# Designing a minibinder for TPD1

The target was the TPD1 protein from Petrosaviidae.

Target sequence: MSLKVEERMGEEGLCSKEDILLYQGETAPLPNGIPTYTVQILNTCAGSCAVGVIHVRCGWFSSARLINPRVFRRLSFDDCLVNDGAAIAPGDSVSFQYANSFPYPLSVASGAC

Starting minibinder sequence: GKEEKELREKFLSIMKEQAKKYGGELTEEEIRKIVREYFKKFKEFFEELLEKAKNGEINLEEQLTFVALEAIQDALYELEEENQ

Predicted starting complex, target first:
């Protein structure tokens, strides 16, 4: 019996961009009072698929708090890159904080095994 | 127009100020090039900032400062890539 077939069927059948979850919550403001928001992007795939090339819809994203560009950066209007394109393993996450007077409605646009 | 020219000059001024603090590797020529490219690439964004500032919805200088910080970070990231 080949475990490879079951693992690949499970990964393909159970892993999609909808298994890459994005959470955002307001956190303690900067010392100057500008609100901050903590974002966590989690891979919840049941299989062994490490999901990479994750793009996030981010509008005209900007932040008063500098973000490590290897974690999250703007490529163009409404297109931000997560983890510099590197894969996030199942059960793992990346996180960052941004600061602005308002929260952006961030959402996962794409990803690939 | 006159409003667009004033916005570009204000953004350039803010870019120079922020680069002194965070972008010491960027030359003045590079800063001016970044400003031109940003204004060209994100013209609609800057127009929206102006409109919102006129309506009292945002502080223009504050938002331009956030944009400048991001632009400097992008430029420094590119320099880091070239040095590897």

All structures and binding outcomes here were predicted by computer, not measured.

1. The first mutant changed the binder's E to D at position 62 and Y to F at position 77. Of the two, the starting design and this mutant, the better predicted binder was the starting design. Both mutations lay in helix 3, where one shortened an acidic side chain and the other removed a ring's hydroxyl. Neither design could be placed reliably on TPD1, so contacts offered no explanation.

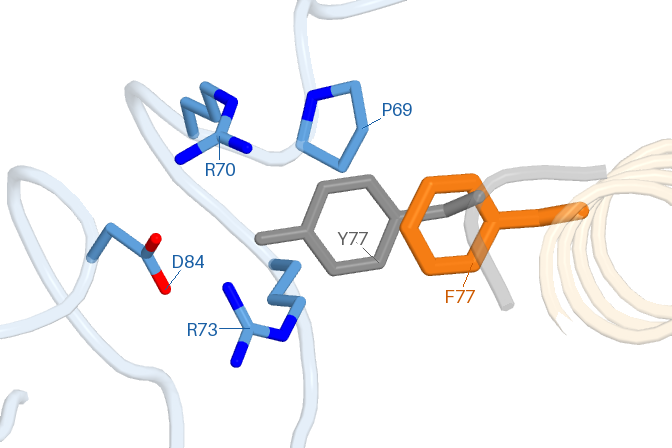
Y to F at position 77, with the old side chain in gray, the new one in orange, and target residues P69, R70, R73 and D84 in blue. These views use one predicted model apiece and draw its polar contacts as dashes; some don't hold up in repeat predictions, and the text doesn't count them.

2. Next came F to H at position 42, in helix 2, together with Y to R at position 77. The model suggested that the pair hindered recognition of TPD1, and the starting design was kept. Both mutations made an aromatic position more polar, but with the binding geometry still uncertain, the loss could not be traced to either.

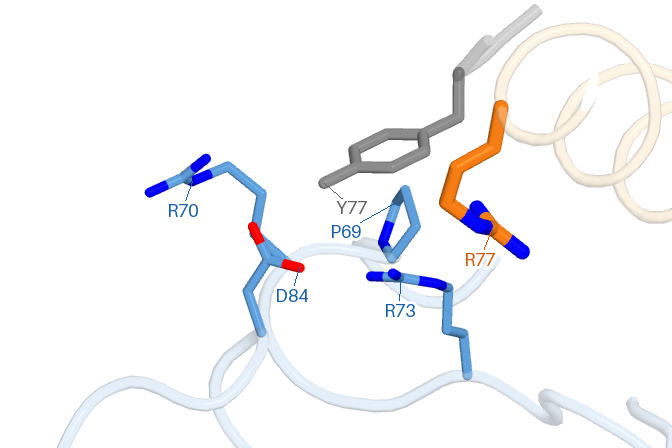
Y to R at position 77, shown with target residues P69, R70, R73 and D84.

3. E to D at position 62 was then tried alone. Predicted affinity decreased relative to the starting design. Shortening this side chain while keeping its charge was therefore unfavorable by itself, although there was no dependable complex to show why.

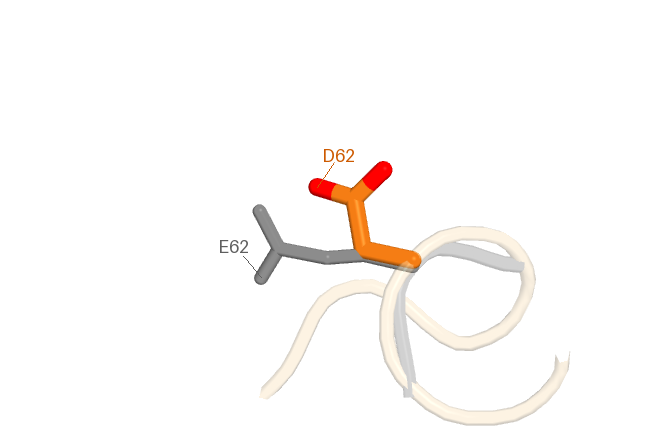
E to D at position 62, with the old binder overlaid on the new pose and no target residue near enough to draw.

4. This mutant combined E to L at position 48, in helix 2, with Y to L at position 77. Between it and the starting design, the prediction favored the starting design. Trading a charge and a polar ring for leucines gave the binder no clear place on the target, and the reason for the decline stayed unknown.

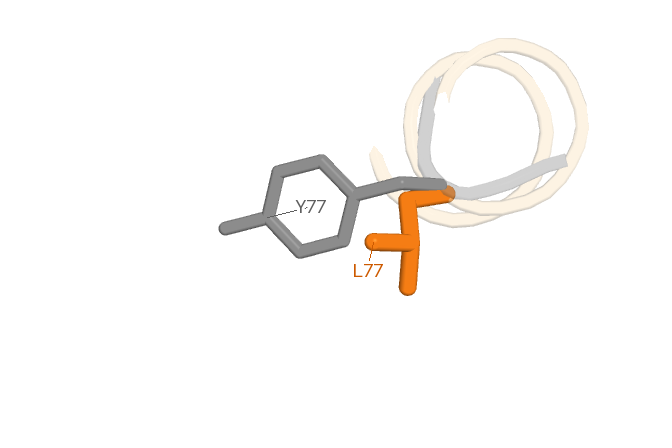
Y to L at position 77, with the old binder overlaid on the new pose and no target residue within drawing range.

5. The next mutation was F to L at position 45, in helix 2. The model suggested that it enhanced recognition, making this the best design so far. The binder now had a well-defined placement, with L45 resting against the target's W60 and R74. Leucine is hydrophobic like phenylalanine but smaller, and it may have fitted more easily beside the tryptophan ring and the long arginine side chain.

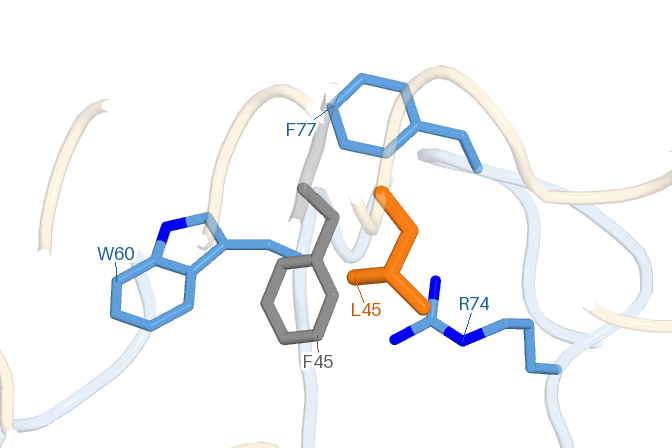
F to L at position 45, shown with target residues W60, R74 and F77.

6. With L45 carried forward, helix 2 received E to Y at position 44. The mutant's predicted affinity fell, and it was set aside. E44 had lain against the target's F77, whereas with tyrosine the whole complex became uncertain. An aromatic ring can look like a natural partner for phenylalanine, but this one may have been too bulky or rigid for the spot.

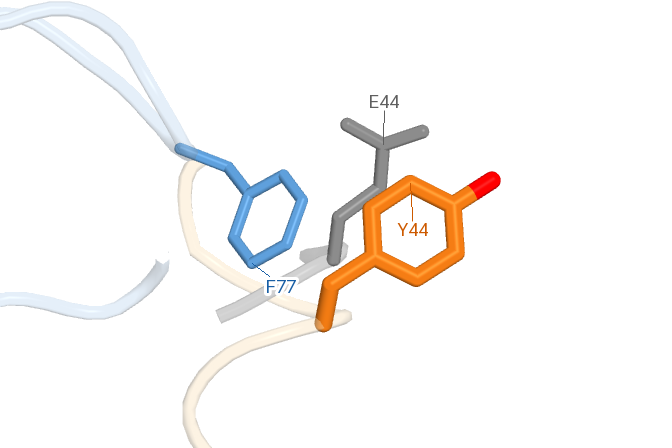
E to Y at position 44, shown with the target's F77.

7. Another helix 2 mutant changed Y to L at position 38. Of the two, the best design so far and this mutant, the former was expected to bind better. Y38 had made no consistent contact with TPD1, yet replacing it left the binder without a reliable placement. Direct contacts did not explain this, though the ring may have supported the binder's own fold.

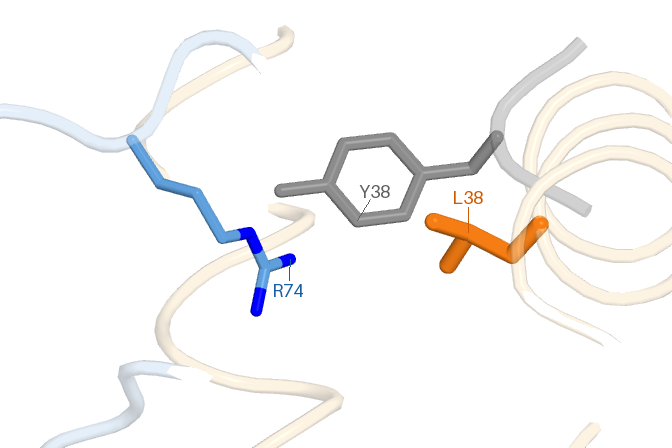
Y to L at position 38, shown with the target's R74.

8. In the loop before helix 3, the mutation was I to Y at position 58. According to the model it hindered recognition, so isoleucine stayed. I58 had nestled against the target's W60 and F102, and the tyrosine version could not be docked with confidence. A longer side chain with a polar tip may have crowded those rings or disturbed the loop.

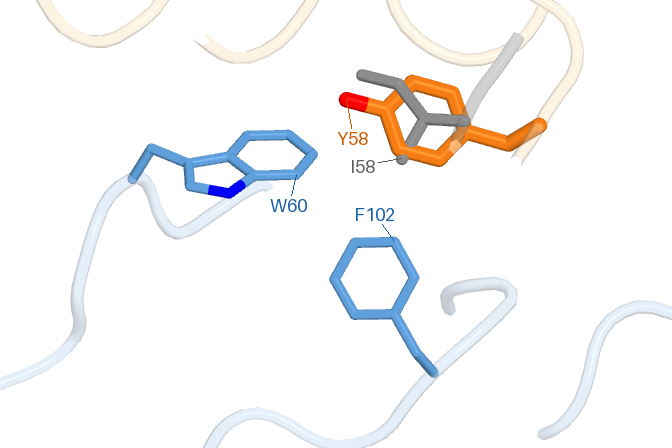
I to Y at position 58, shown with target residues W60 and F102.

9. This mutant changed E to M at position 44. Its predicted affinity was about the same, and the best design so far was retained. Methionine leaned on the target's F77 as glutamate had. Elsewhere, binder E48 gained contact with that ring, while binder Q73 lost the target's P69. Taken with the tyrosine result, this suggested that a slim, flexible shape mattered more than charge at position 44.

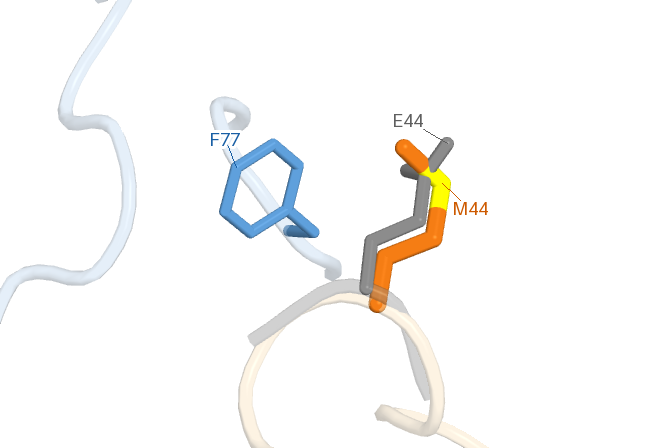
E to M at position 44, shown with the target's F77.

10. Two helix 3 mutations came together, F to E at position 66 and Q to W at position 73. The best design so far was the better predicted binder by a wide margin. F66 had covered the target's S63, A64 and N100, and Q73 had met the target's L66 and P69. The mutant had no trustworthy binding geometry. Burying a charge in place of a ring could have been costly, as could the bulk of tryptophan, but the effects were not separated.

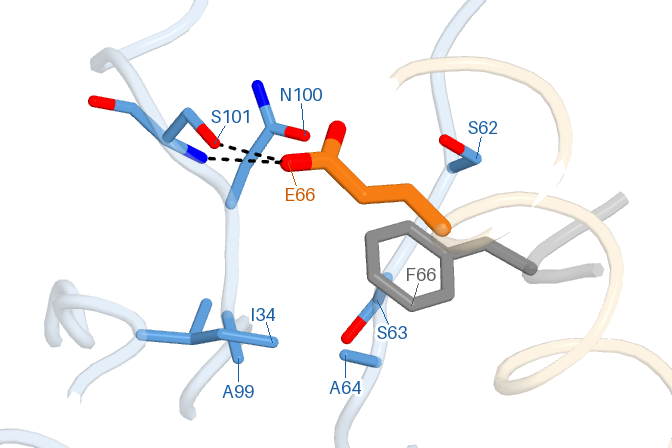
F to E at position 66, shown with target residues I34, S62, S63, A64, A99, N100 and S101.

11. The next mutant paired F to W at position 42 with L to I at position 45. The model suggested that they greatly enhanced recognition, and both were carried forward. W42 kept phenylalanine's contacts with the target's R74 and L75 but gave up S76, while I45 kept the target's W60 and R74 and added F77. Binder E48 also reached that ring, and binder E62 and Q63 gained hydrogen bonds to target S101. In exchange, binder I58 left target F102, binder F66 left target S63, and binder Q63 lost its hydrogen bond to target S62. The broader ring and differently branched side chain may have reseated the binder, though this mutant alone could not assign the credit.

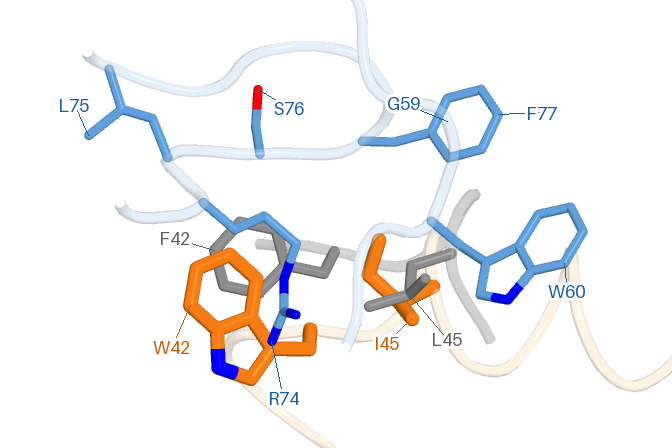
L to I at position 45 and F to W at position 42, shown with target residues G59, W60, R74, L75, S76 and F77.

12. On that background came W to Y at position 42 and E to K at position 48. Predicted affinity dropped sharply, and neither was kept. Locally little changed: Y42 held the target's R74 and L75 and added S76, and K48 lay against the target's W60 and F77 as glutamate had. Farther away, binder I58 lost target W60, binder L69 lost target A64, and binder E70 lost its hydrogen bond to target S62. The smaller ring, the reversed charge or both may have shifted how helix 3 met TPD1.

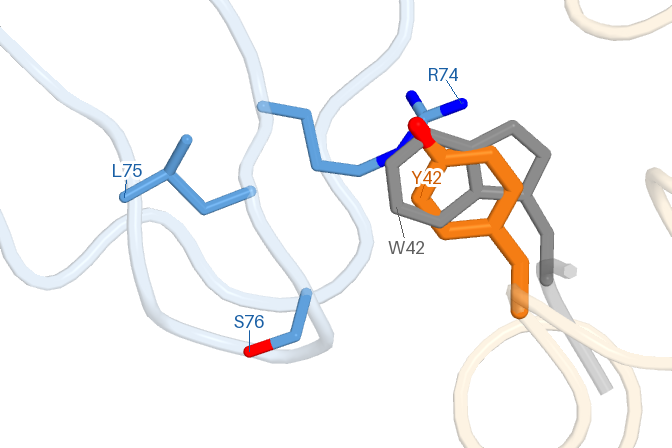
W to Y at position 42, shown with target residues R74, L75 and S76.

13. This mutant carried K to L at position 52, in helix 2, and L to K at position 69, in helix 3. Of the two designs, the best so far was predicted to bind far better. K52 had rested on the target's W60 and L69 on the target's A64, but the mutant found no convincing placement. Lysine can lie favorably along an aromatic face, whereas its charge is poorly accommodated against alanine, so either mutation could have contributed.

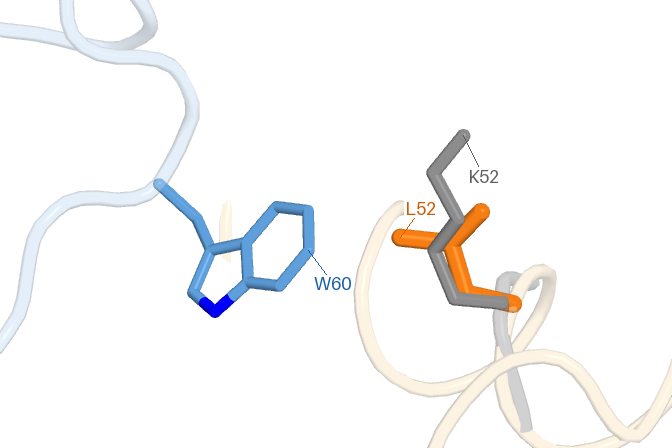
K to L at position 52, with the mutant overlaid on the earlier design's pose beside the target's W60.

14. Helix 3 next received F to W at position 66 and E to W at position 70. The model indicated that they strongly hindered recognition, and both were dropped. W66 retained the target's I34, A64 and N100 and added S63. W70 spread across the target's F61, S62, S63, L66, I67 and R74 and hydrogen-bonded to the S63 backbone, but glutamate's hydrogen bond to target S62 and salt bridge with target R74 were gone. Other contacts shifted too: binder Y38 gained a hydrogen bond to target R74, for example, while binder I45 lost touch with that arginine. The wider contact apparently could not make up for the lost polar pairings or the crowding from larger rings.

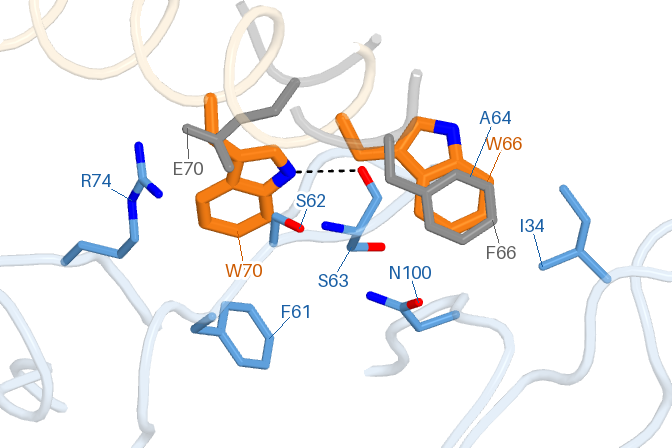
E to W at position 70 and F to W at position 66, shown with target residues I34, F61, S62, S63, A64, R74 and N100.

15. The next pair was E to K at position 48 and Q to K at position 63. Computed affinity decreased steeply, leaving the best design so far unchanged. E48 had lain against the target's W60 and F77, while Q63, in helix 3, had hydrogen-bonded to the target's W60, N100 and S101 and touched F102. The mutant's placement was unreliable. Lysine cannot both donate and accept hydrogen bonds as glutamine does, which offered one explanation. However, K48 had also been present in mutant 12 and may have shared the blame.

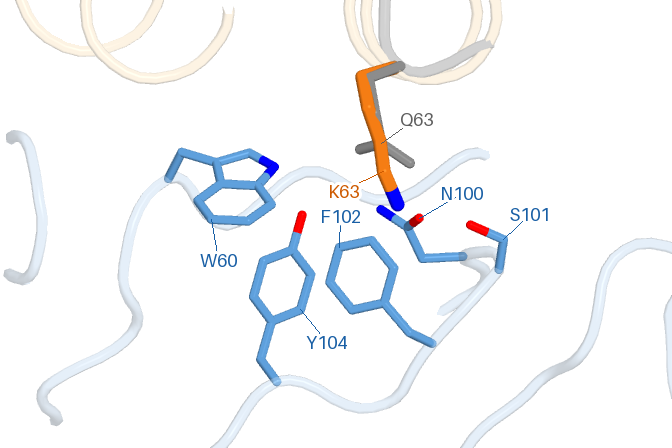
Q to K at position 63, with the mutant overlaid on the earlier design's pose near target residues W60, N100, S101, F102 and Y104.

16. This mutant joined G to S at position 1, at the binder's N terminus, with D to M at position 74, in helix 3. Compared with the best design so far, it was the better predicted binder, and both mutations were kept. Position 1 made no lasting contact in either form. D74 had only grazed the target's L66, whereas M74 settled against both L66 and P69 of the target. Binder Y77 also gained target L66, while binder I58 eased away from target W60. Matching a nonpolar side chain to a nonpolar patch was the likelier source of the gain, although methionine was not tested alone.

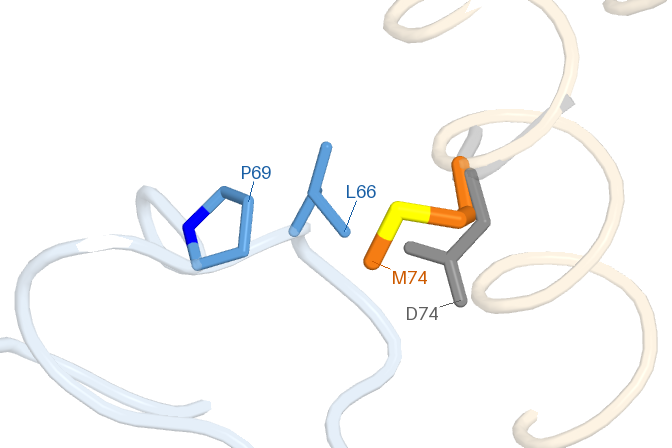
D to M at position 74, shown with target residues L66 and P69.

17. Next were I to L at position 58 and E to I at position 62. The model suggested that they severely hindered recognition, so neither was adopted. By now I58 only brushed the target's W60 and F102, while E62 hydrogen-bonded to the target's S101. The mutant could not be positioned with confidence. Isoleucine's side chain cannot make that hydrogen bond, a plausible cause, but a change in the loop could also have mattered.

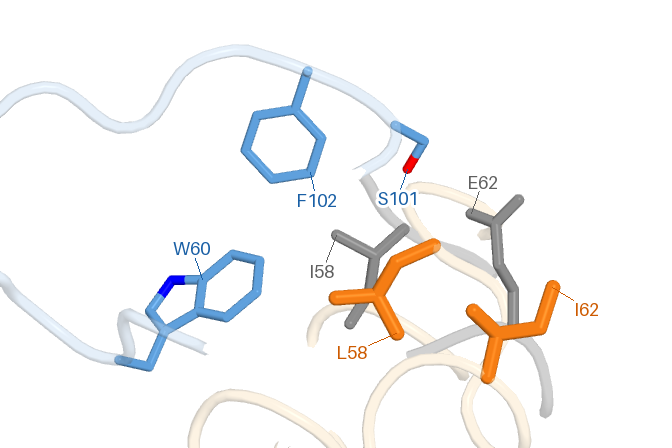
I to L at position 58 and E to I at position 62, shown with target residues W60, S101 and F102.

18. A single mutation changed I to L at position 45. Predicted affinity was essentially maintained, and I45 stayed. Leucine kept the target's W60 and R74 but no longer reached F77, so that contact seemed dispensable. This also pointed to W42 as the main source of the gain in mutant 11, with the caveat that the background had since changed.

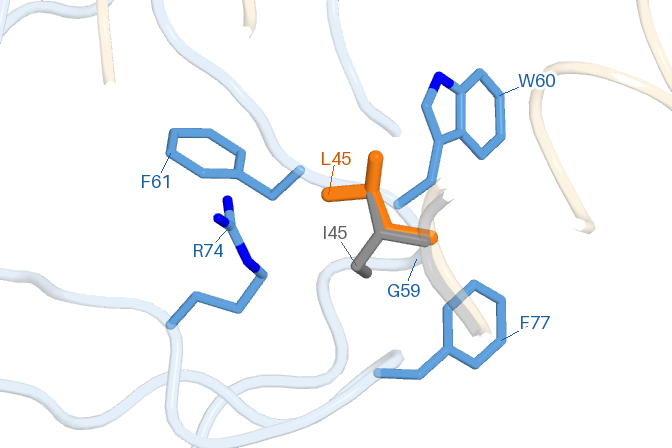
I to L at position 45, shown with target residues G59, W60, F61, R74 and F77.

19. This mutant combined K to Y at position 52 with E to Y at position 70. Between it and the best design so far, the prediction heavily favored the existing design. Y52 stayed on the target's W60, as lysine had. Y70 merely skimmed the target's F72, giving up the hydrogen bond to target S62 and the salt bridge with target R74, and binder Q63 lost contact with target F102. As in mutant 14, removing E70 was a likely cause, though again it was not isolated.

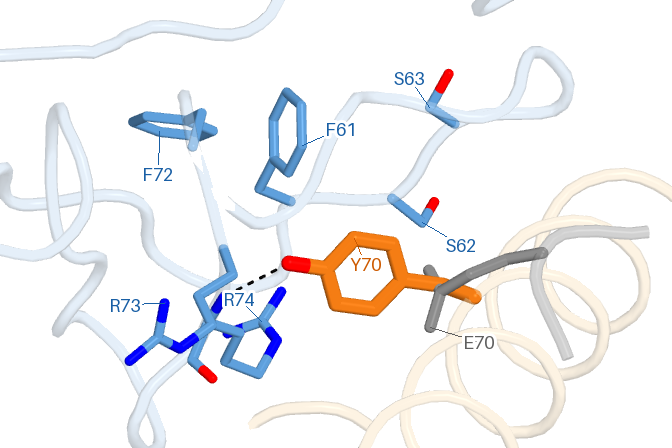
E to Y at position 70, shown with target residues F61, S62, S63, F72, R73 and R74.

The best design overall was mutant 16, predicted to bind far better than the start. It carried G to S at position 1, F to W at position 42, F to I at position 45 and D to M at position 74.

Final sequence: SKEEKELREKFLSIMKEQAKKYGGELTEEEIRKIVREYFKKWKEIFEELLEKAKNGEINLEEQLTFVALEAIQMALYELEEENQ

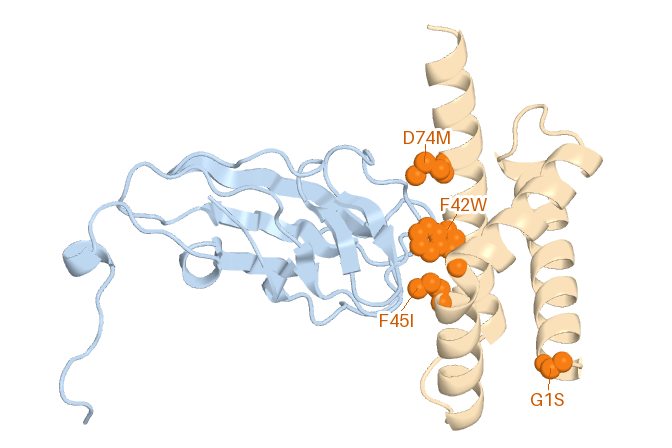
The whole final complex, with TPD1 in pale blue, the binder in pale orange and the side chains that differ from the start as orange spheres.

On binder helix 2, the predictions favored close-fitting side chains against the target's W60, R74, L75 and F77. That meant tryptophan at position 42 and a medium-sized aliphatic residue, isoleucine or leucine, at position 45. Long, flexible side chains completed this face: glutamate or methionine at position 44, with E48, L49 and K52 gathered around target W60.

On helix 3, they favored matching polar and nonpolar patches in turn. Binder E62 and Q63 supplied hydrogen bonds around target S101, and binder E70 paired with target S62 and R74. Binder F66 and L69 covered the area around target A64, binder Q73 hydrogen-bonded to the target backbone at A64 and L66, and binder M74 and Y77 lay over target L66 and P69. Many of these positions were changed only in pairs, so their individual preferences remained inferences.

The predictions argued against aromatic rings at binder positions 44, 45 and 58, against shortening E62, and against swapping Y38 for leucine despite its lack of regular target contact. They also disfavored mutants that put lysine at position 48, 63 or 69, an acid at position 66, or a large ring in place of E70, even when that ring touched more of the target.